The target is a bacterial thioesterase.

Target sequence: MEISDYKFSLEFSVRDYECDIQGVVNNANYQHYLEHARHEYLISKGISFSRLHDEGIDLIVLKVEIDYIFPLRSMDRFIVTVDIQREGNVRLAFLQNIFRIPDIKLIARGKVTGVATKKGKPVAPGNLIELLGL

Starting minibinder sequence: SNNEFEKYSLKELQKEATKLLDKLIAKDDVDENARKIAKKLKKKIKKGQMIDEEDHQLFIVLLLLGFKGSLSFKTLEEFANAVVKKIRENQ

Predicted complex (target, then binder):
């Protein structure tokens, strides 16, 4: 599959199965929204997960911090933002907000700390730095 | 970086950002809270005030809501990044 055929979107809709009986999104699903958005964003920047796999490189999450500010409900549409910063030589921080649309209500703030590993050992993120302009 | 907008001056980027935000603010169907956010951000950008990360993300979100049908996400993100970078460099 070529990158040019991939439809990139940071816009999502809440699905019924993500909610409790009150129609409110279960907190665990916020991590899924953040992860999916990171995946989509990295692909949009030319990151090839198949190439990373072939090189024996894993992208590992070390810590997830989420502030739950306002609940998402069934049928809500939202955007998940992705901003990436270096933290030292080997770590990347993904600073992510969730905004309901069209009113741009802040739903959640997230910080996800990750590291590239090779054979279980942290490595400098290398080519990721170049592709992301860090 | 291959961000084509970085070749423009701060004044040129501020002018274009203000124009885009004015178009968004003027739309009849824009949510009132989104309009308020756009007005606040427009002032910061026009005055060259510091843009923190949340404001940077809000700028991208506003541009997506207003213009994704006309411009790609890549174009909108690169434009926002160039504006913010030039403002930060001018602090």
């Amino acid at each position: 599959m070529e990158i040019s055929d991939y439809k990139f979107s940071l816009e999502f809709s809440v699905r019924d199965y993500e909610c409790d009986i009150q129609g409110v999104v279960n907190n665990a699903n916020y991590q899924h929204y953040l992860e999916h958005a990171r995946h989509e964003y990295l692909i949009s920047k030319g990151i090839s997960f198949s190439r990373l796999h072939d090189e024996g490189i894993d992208l590992i999450v070390l810590k997830v911090e989420i502030d739950y500010i306002f609940p998402l409900r069934s049928m809500d549409r939202f955007i998940v933002t992705v901003d990436i910063q270096r933290e030292g030589n080997v770590r990347l921080a993904f600073l992510q907000n969730i905004f309901r649309i069209p009113d741009i209500k802040l739903i959640a703030r997230g910080k996800v700390t990750g590291v590239a590993t090779k054979k279980g050992k942290p490595v400098a993120p290398g080519n990721l730095i170049e592709l992301l302009g860090l | 970086s291959n961000n084509e907008f970085e070749k423009y001056s701060l004044k040129e980027l501020q002018k274009e950002a203000t124009k885009l935000l004015d178009k968004l603010i003027a739309k009849d169907d824009v949510d009132e809270n989104a309009r308020k956010i756009a007005k606040k951000l427009k002032k910061k950008i026009k005055k060259g005030q510091m843009i923190d990360e949340e404001d940077h993300q809000l700028f991208i979100v506003l541009l997506l809501l207003g213009f994704k049908g006309s411009l790609s996400f890549k174009t909108l993100e690169e434009f926002a990044n160039a504006v913010v970078k030039k403002i930060r460099e001018n602090q």

All structures and binding effects described here are computational predictions, and none has been measured.

The first round makes the binder mutation E53→D, which performs about as well in silico as the starting design. In helix 3, E53 lies against target D83 and L95, with its negative charge close to that of D83. The shorter aspartate gives up the packing but keeps the like charges near each other, so any repulsion probably persists. The starting design remains the current lead.

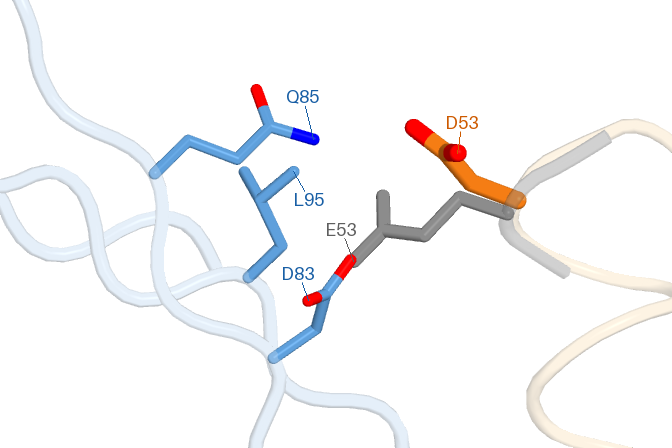
Binder mutation E53→D, with the old side chain in gray, the new one in orange and target D83, Q85 and L95 in blue. The close-ups each come from a single predicted structure, whose polar contacts are dashed; only those that persist from model to model count as bonds in the text.

With L65→F + E77→K, the modelled interaction gets much weaker. In the current lead, L65 of helix 3 rests on target I101 and I104, while E77 of helix 4 hydrogen-bonds to target Y41 and forms a salt bridge with target K45. The variant cannot be placed reliably on the target. Repulsion from K45 and crowding by the new ring are both plausible causes, but their effects cannot be separated.

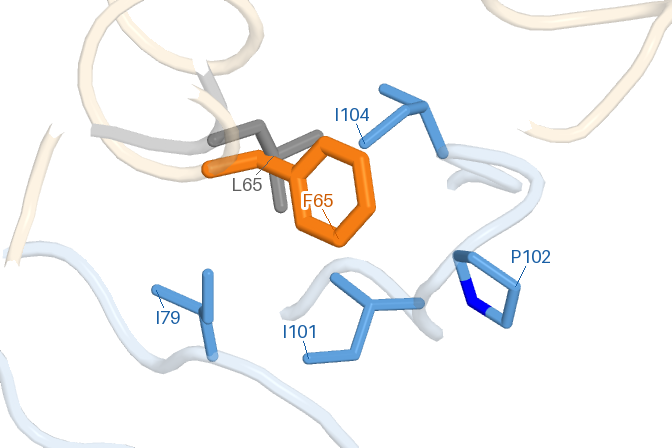
Binder mutation L65→F, with target I79, I101, P102 and I104.

The pair I37→Y + E54→Q underperforms the current lead by a wide margin in silico. Binder I37, in helix 2, contacts target I104, and binder E54, in helix 3, forms a salt bridge with target R109. Tyrosine adds bulk and glutamine removes the charge that the bridge requires. No dependable binding mode emerges, and either mutation could contribute.

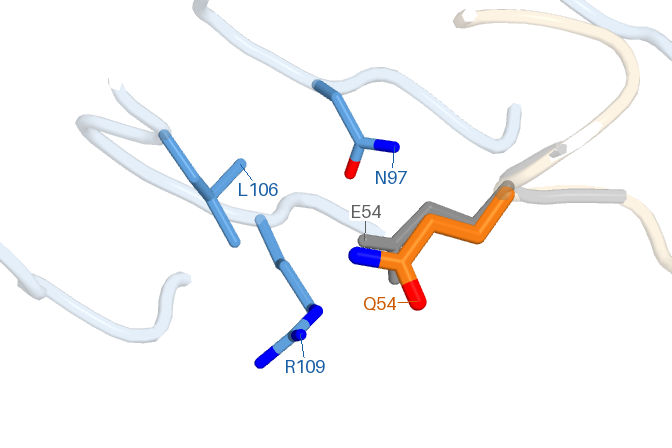
Binder mutation E54→Q, overlaid on the earlier design's pose, with target N97, L106 and R109.

Next, L58→Q greatly weakens the modelled interaction. This helix 3 leucine sits against the ring of target F99, and with glutamine in its place the binder's position becomes uncertain. Glutamine presumably offers too little hydrocarbon to cover that aromatic surface.

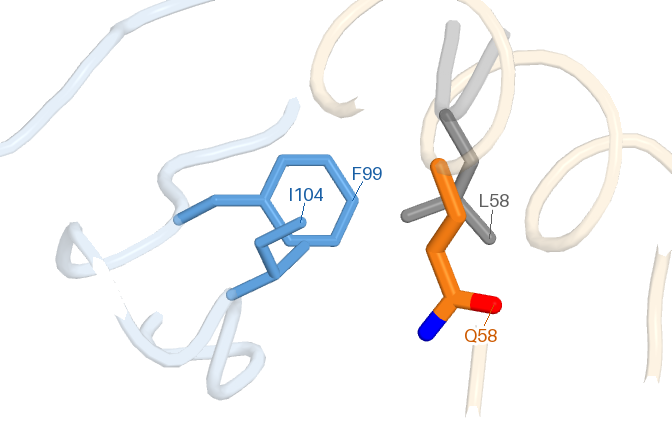
Binder mutation L58→Q, with target F99 and I104.

On its own, I37→Y also falls far below the current lead in silico. The original isoleucine meets target I104, whereas the tyrosine variant yields no trustworthy complex, which suggests that a large aromatic side chain does not fit here. This mutation is enough to account for the result of I37→Y + E54→Q, leaving the effect of E54→Q unknown.

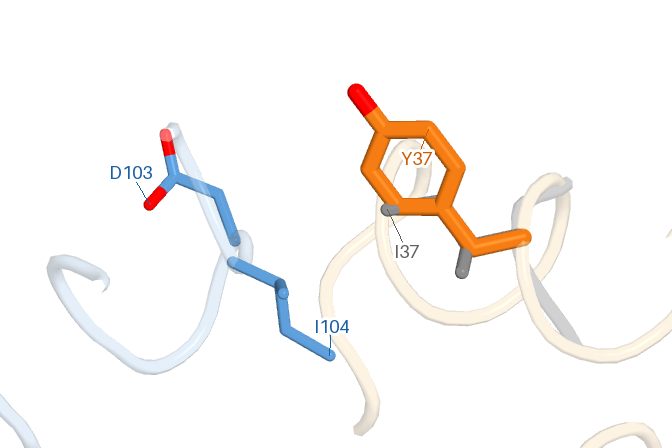
Binder mutation I37→Y, overlaid on the earlier design's pose, with target D103 and I104.

After F73→I, the modelled interaction gets weaker. From helix 4, the phenylalanine reaches target F8, L10 and Y41, but isoleucine keeps no consistent contact, probably because it cannot span this largely aromatic patch. Helix 3 changes too: binder E53 and Q57 lose their contacts with target L95, and binder V61 leaves target F99. New contacts from binder E53 to target I3 and K7, and from binder H56 to K7, apparently do not compensate.

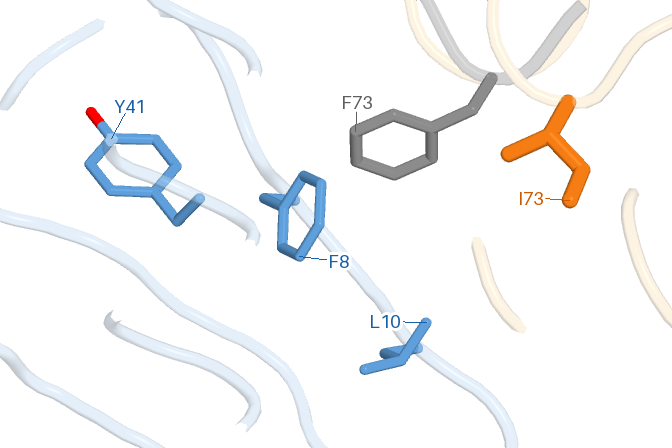
Binder mutation F73→I, with target F8, L10 and Y41.

Combining D31→M + L62→F gives a much weaker modelled interaction. The binder's loop residue D31 lies against target P102 and D103, and its helix 3 residue L62 against target I104. Both replacements are larger, and methionine also removes a charge. Without a reliable structure for the variant, this round cannot assign the loss to either.

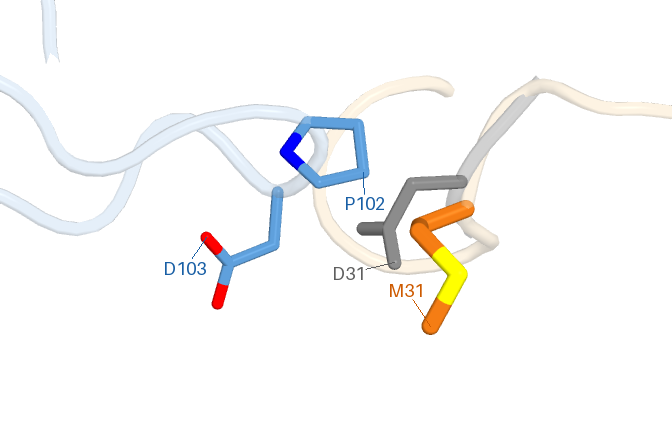
Binder mutation D31→M, overlaid on the earlier design's pose, with target P102 and D103.

The E53→Q variant outperforms the starting design in silico and becomes the current lead. Glutamine is about the size of glutamate and preserves the contact with target L95, but it no longer places a negative charge beside target D83. Relief of that repulsion is the likely explanation. It also fits E53→D, which shortens the side chain, keeps the charge and gains nothing.

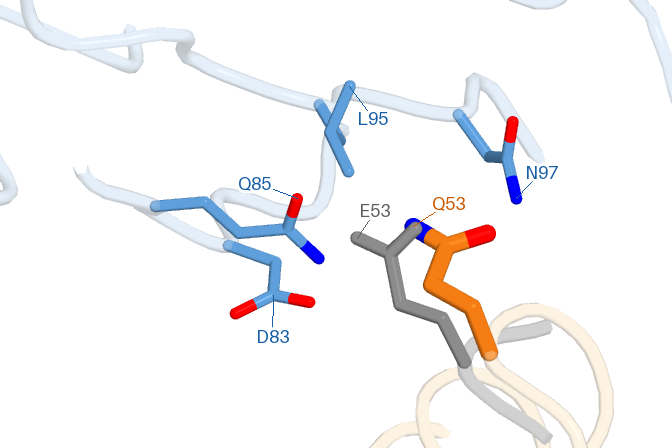
Binder mutation E53→Q, with target D83, Q85, L95 and N97.

Added to this lead, L64→K makes the modelled interaction far weaker. Binder L64, in helix 3, has no persistent contact with the target, yet the variant loses a well-defined binding mode. Direct contacts do not explain this. One possibility is that the leucine supports the binder's own fold in a way that a charged side chain cannot.

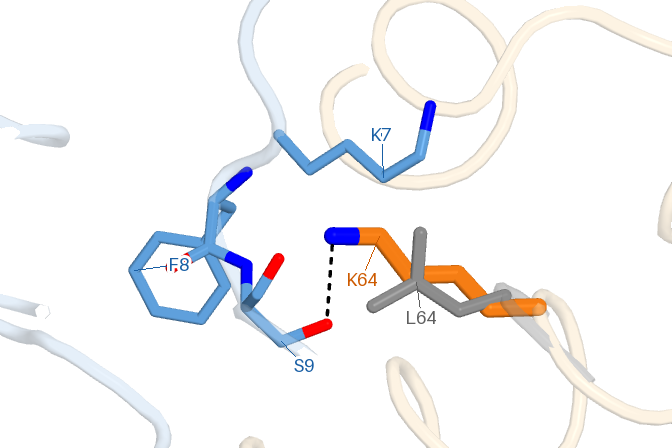
Binder mutation L64→K, with target K7, F8 and S9.

The loop mutation D31→L underperforms markedly in silico. Leucine lies against target P102 and D103 just as aspartate does, and binder N33 even gains a hydrogen bond to the backbone of target I104, so the contacts offer no clear cause. Aspartate often stabilizes the start of a helix, and D31 may serve that role ahead of helix 2.

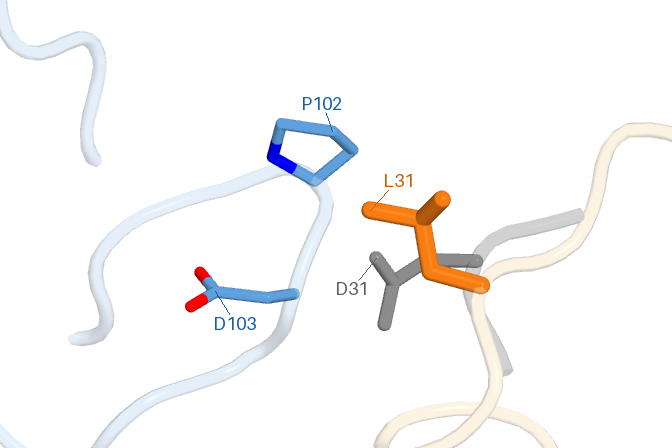
Binder mutation D31→L, with target P102 and D103.

The Q57→K variant underperforms heavily in silico. In the current lead, this helix 3 glutamine hydrogen-bonds to target T81 and N97 and to the backbone of target L95. With lysine, no convincing complex is predicted. Its long, charged side chain may be hard to accommodate so close to the target's strands.

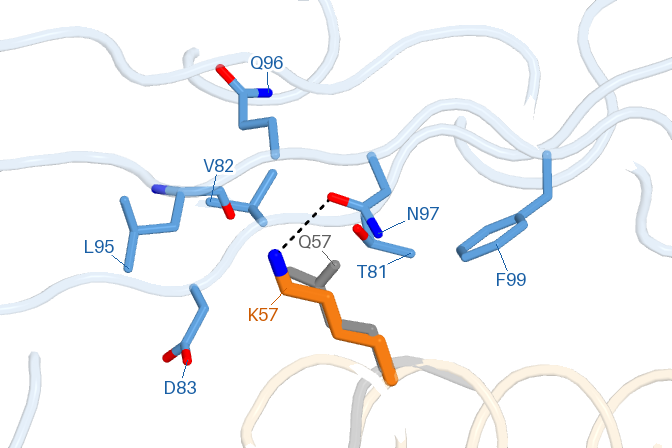
Binder mutation Q57→K, with target T81, D83, L95, N97 and F99.

With Q57→G + L58→K, the modelled interaction gets stronger, and both mutations join E53→Q in the current lead. Glycine gives up the hydrogen bonds of Q57 and only grazes target T81 and F99, while K58 lies along target F99 and also reaches target I104. Binder Q53 now hydrogen-bonds to target N97 and binder L65 adds a contact with target P102, although binder F73 parts from target Y41.

Removing the side chain at position 57 may let helix 3 settle against the strands, with Q53 taking over some of the hydrogen bonding. Lysine's longer hydrocarbon stem may also cover F99 better than the glutamine of L58→Q. Neither mutation is tested alone, so the gain belongs to the pair.

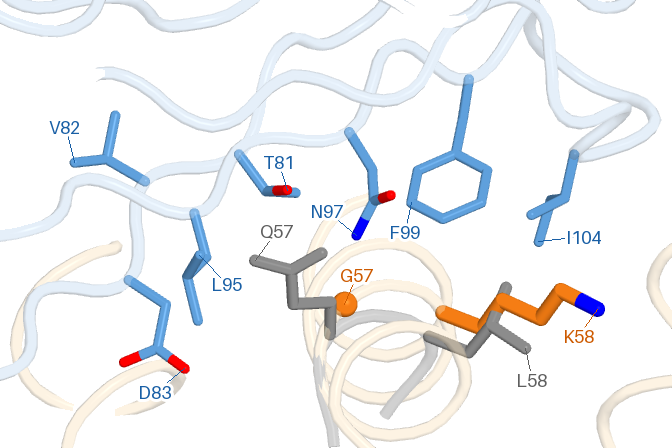
Binder mutations Q57→G + L58→K, with target T81, L95, N97, F99 and I104.

Introducing L62→F leaves the modelled interaction essentially unchanged, and the current lead keeps its leucine. The ring meets target I104 as leucine does, and binder A34 picks up a contact with target D103. This tolerance points to D31→M as the likelier problem in D31→M + L62→F, although that pair is built on an earlier lead.

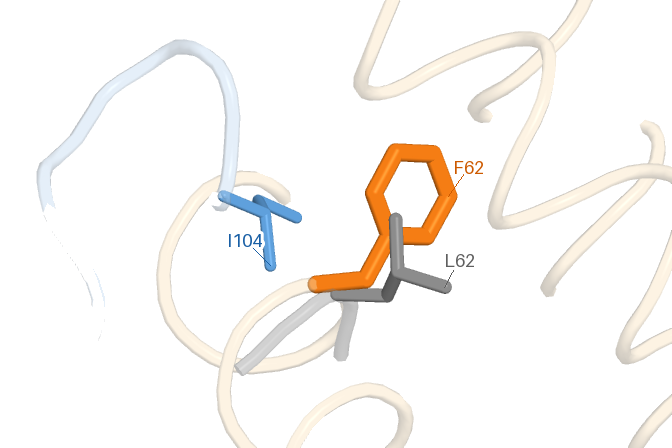
Binder mutation L62→F, with target I104.

Under Q53→F + L64→G, the modelled interaction becomes far weaker. F53 spreads over target L95, Q96 and N97, and its backbone hydrogen-bonds to N97, but the bonds made by the glutamine side chain are gone. G64 loses the leucine's faint contact with target I79. The binder also shifts on the target, and its L65 separates from target P102. The ring could displace helix 3, or a second glycine could destabilize it; this round cannot distinguish the two.

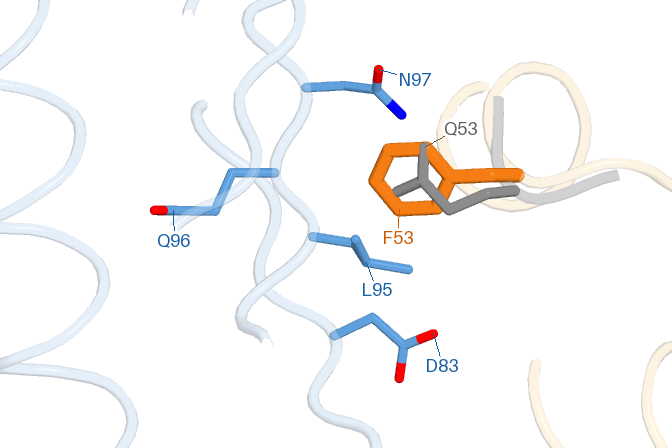
Binder mutation Q53→F, with target D83, L95, Q96 and N97.

The mutation L65→V roughly matches the current lead in silico and is not carried forward. Valine retains the contacts with target I101 and P102 but no longer reaches target I104, while binder L64 settles against target I79. The lost and gained packing may approximately cancel.

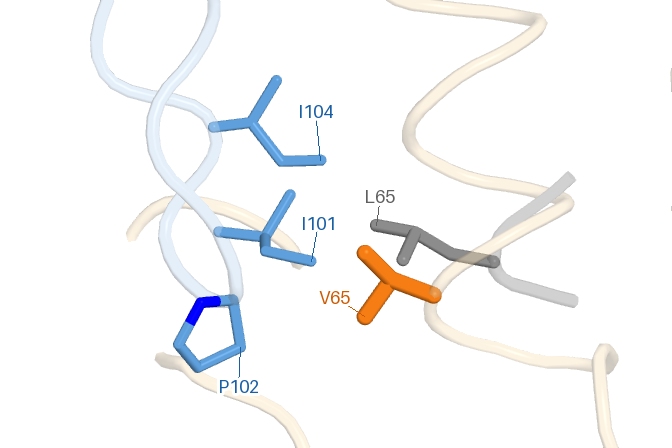
Binder mutation L65→V, with target I101, P102 and I104.

In helix 4, F73→M + E77→Q makes no appreciable difference to the modelled interaction, so the current lead stands. Methionine leaves target F8 and L10 and merely brushes target S9. Glutamine trades the contacts with target Y41 and K45 for hydrogen bonds to the side chain and backbone of S9. These new bonds may offset the losses, which would explain why giving up the phenylalanine costs less here than in F73→I, though the two rounds start from different leads.

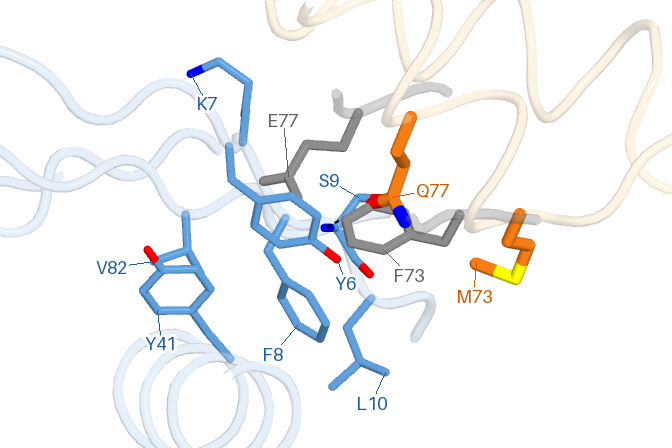
Binder mutations F73→M + E77→Q, with target F8, S9, L10 and Y41.

The modelled interaction after V61→M is much weaker. Binder V61, in the middle of helix 3, nestles among target I79, F99 and I104, and the methionine variant has no reliably predicted placement. Since both side chains are hydrophobic, the likely issue is shape, with methionine too long for a space that valine fills.

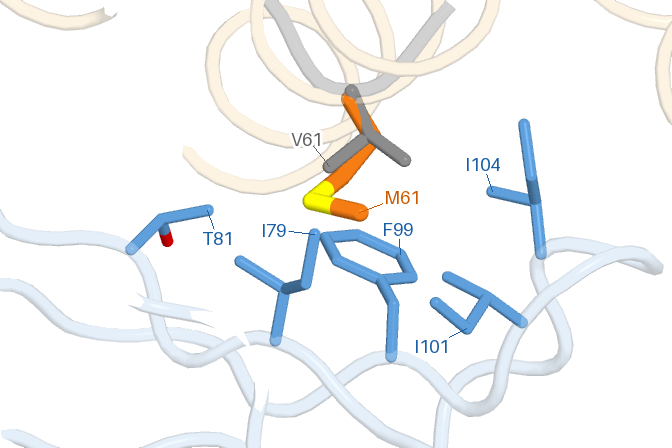
Binder mutation V61→M, with target I79, T81, F99, I101 and I104.

The combination D31→N + A34→S underperforms the current lead severely in silico. N31 keeps the contacts with target P102 and D103. In helix 2, S34 stays against target I104, as alanine does, and adds a hydrogen bond to the backbone of P102. Binder E77 also gains a contact with target F8, and binder K85 a salt bridge with target D5, so the contacts do not explain the decline. Losing the charge at position 31 or burying a hydroxyl at position 34 could each carry a cost.

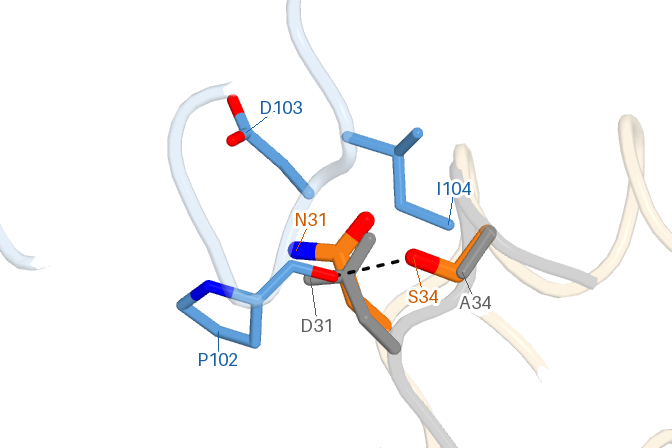
Binder mutations D31→N + A34→S, with target P102, D103 and I104.

The best design overall carries E53→Q + Q57→G + L58→K. It far outperforms the starting design in silico, and its interface is predicted with confidence.

Final minibinder sequence: SNNEFEKYSLKELQKEATKLLDKLIAKDDVDENARKIAKKLKKKIKKGQMIDQEDHGKFIVLLLLGFKGSLSFKTLEEFANAVVKKIRENQ

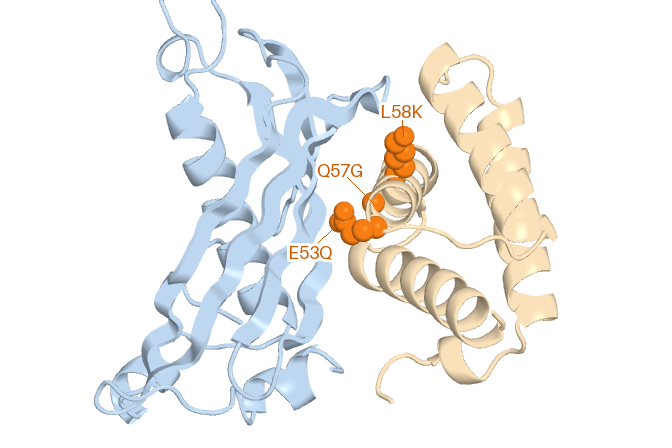
The final complex, with the target in pale blue, the binder in pale orange and the side chains that differ from the start as orange spheres.

The predictions favor a binder whose helix 3, supported by helix 2, covers the hydrophobic surface formed by target I79, F99, I101 and I104. Compact aliphatic side chains suit binder positions 37 and 61, while position 62 accepts leucine or phenylalanine and position 65 leucine or valine. Beside target D83, L95 and N97, binder position 53 does best with a neutral amide. Glycine at 57 and lysine at 58 are favored as a pair, the lysine lying across target F99 and I104. Binder E54 keeps its salt bridge with target R109, though its value is never tested alone. Helix 4 appears more adaptable, with F73 and E77 or M73 and Q77 serving about equally.

The predictions disfavor an acid at binder position 53, tyrosine at 37, methionine at 61, lysine at 57, glutamine at 58 and isoleucine at 73. They also favor keeping binder D31 and L64, because every variant that changes either has a much weaker modelled interaction, even though their contacts with the target give little warning of it.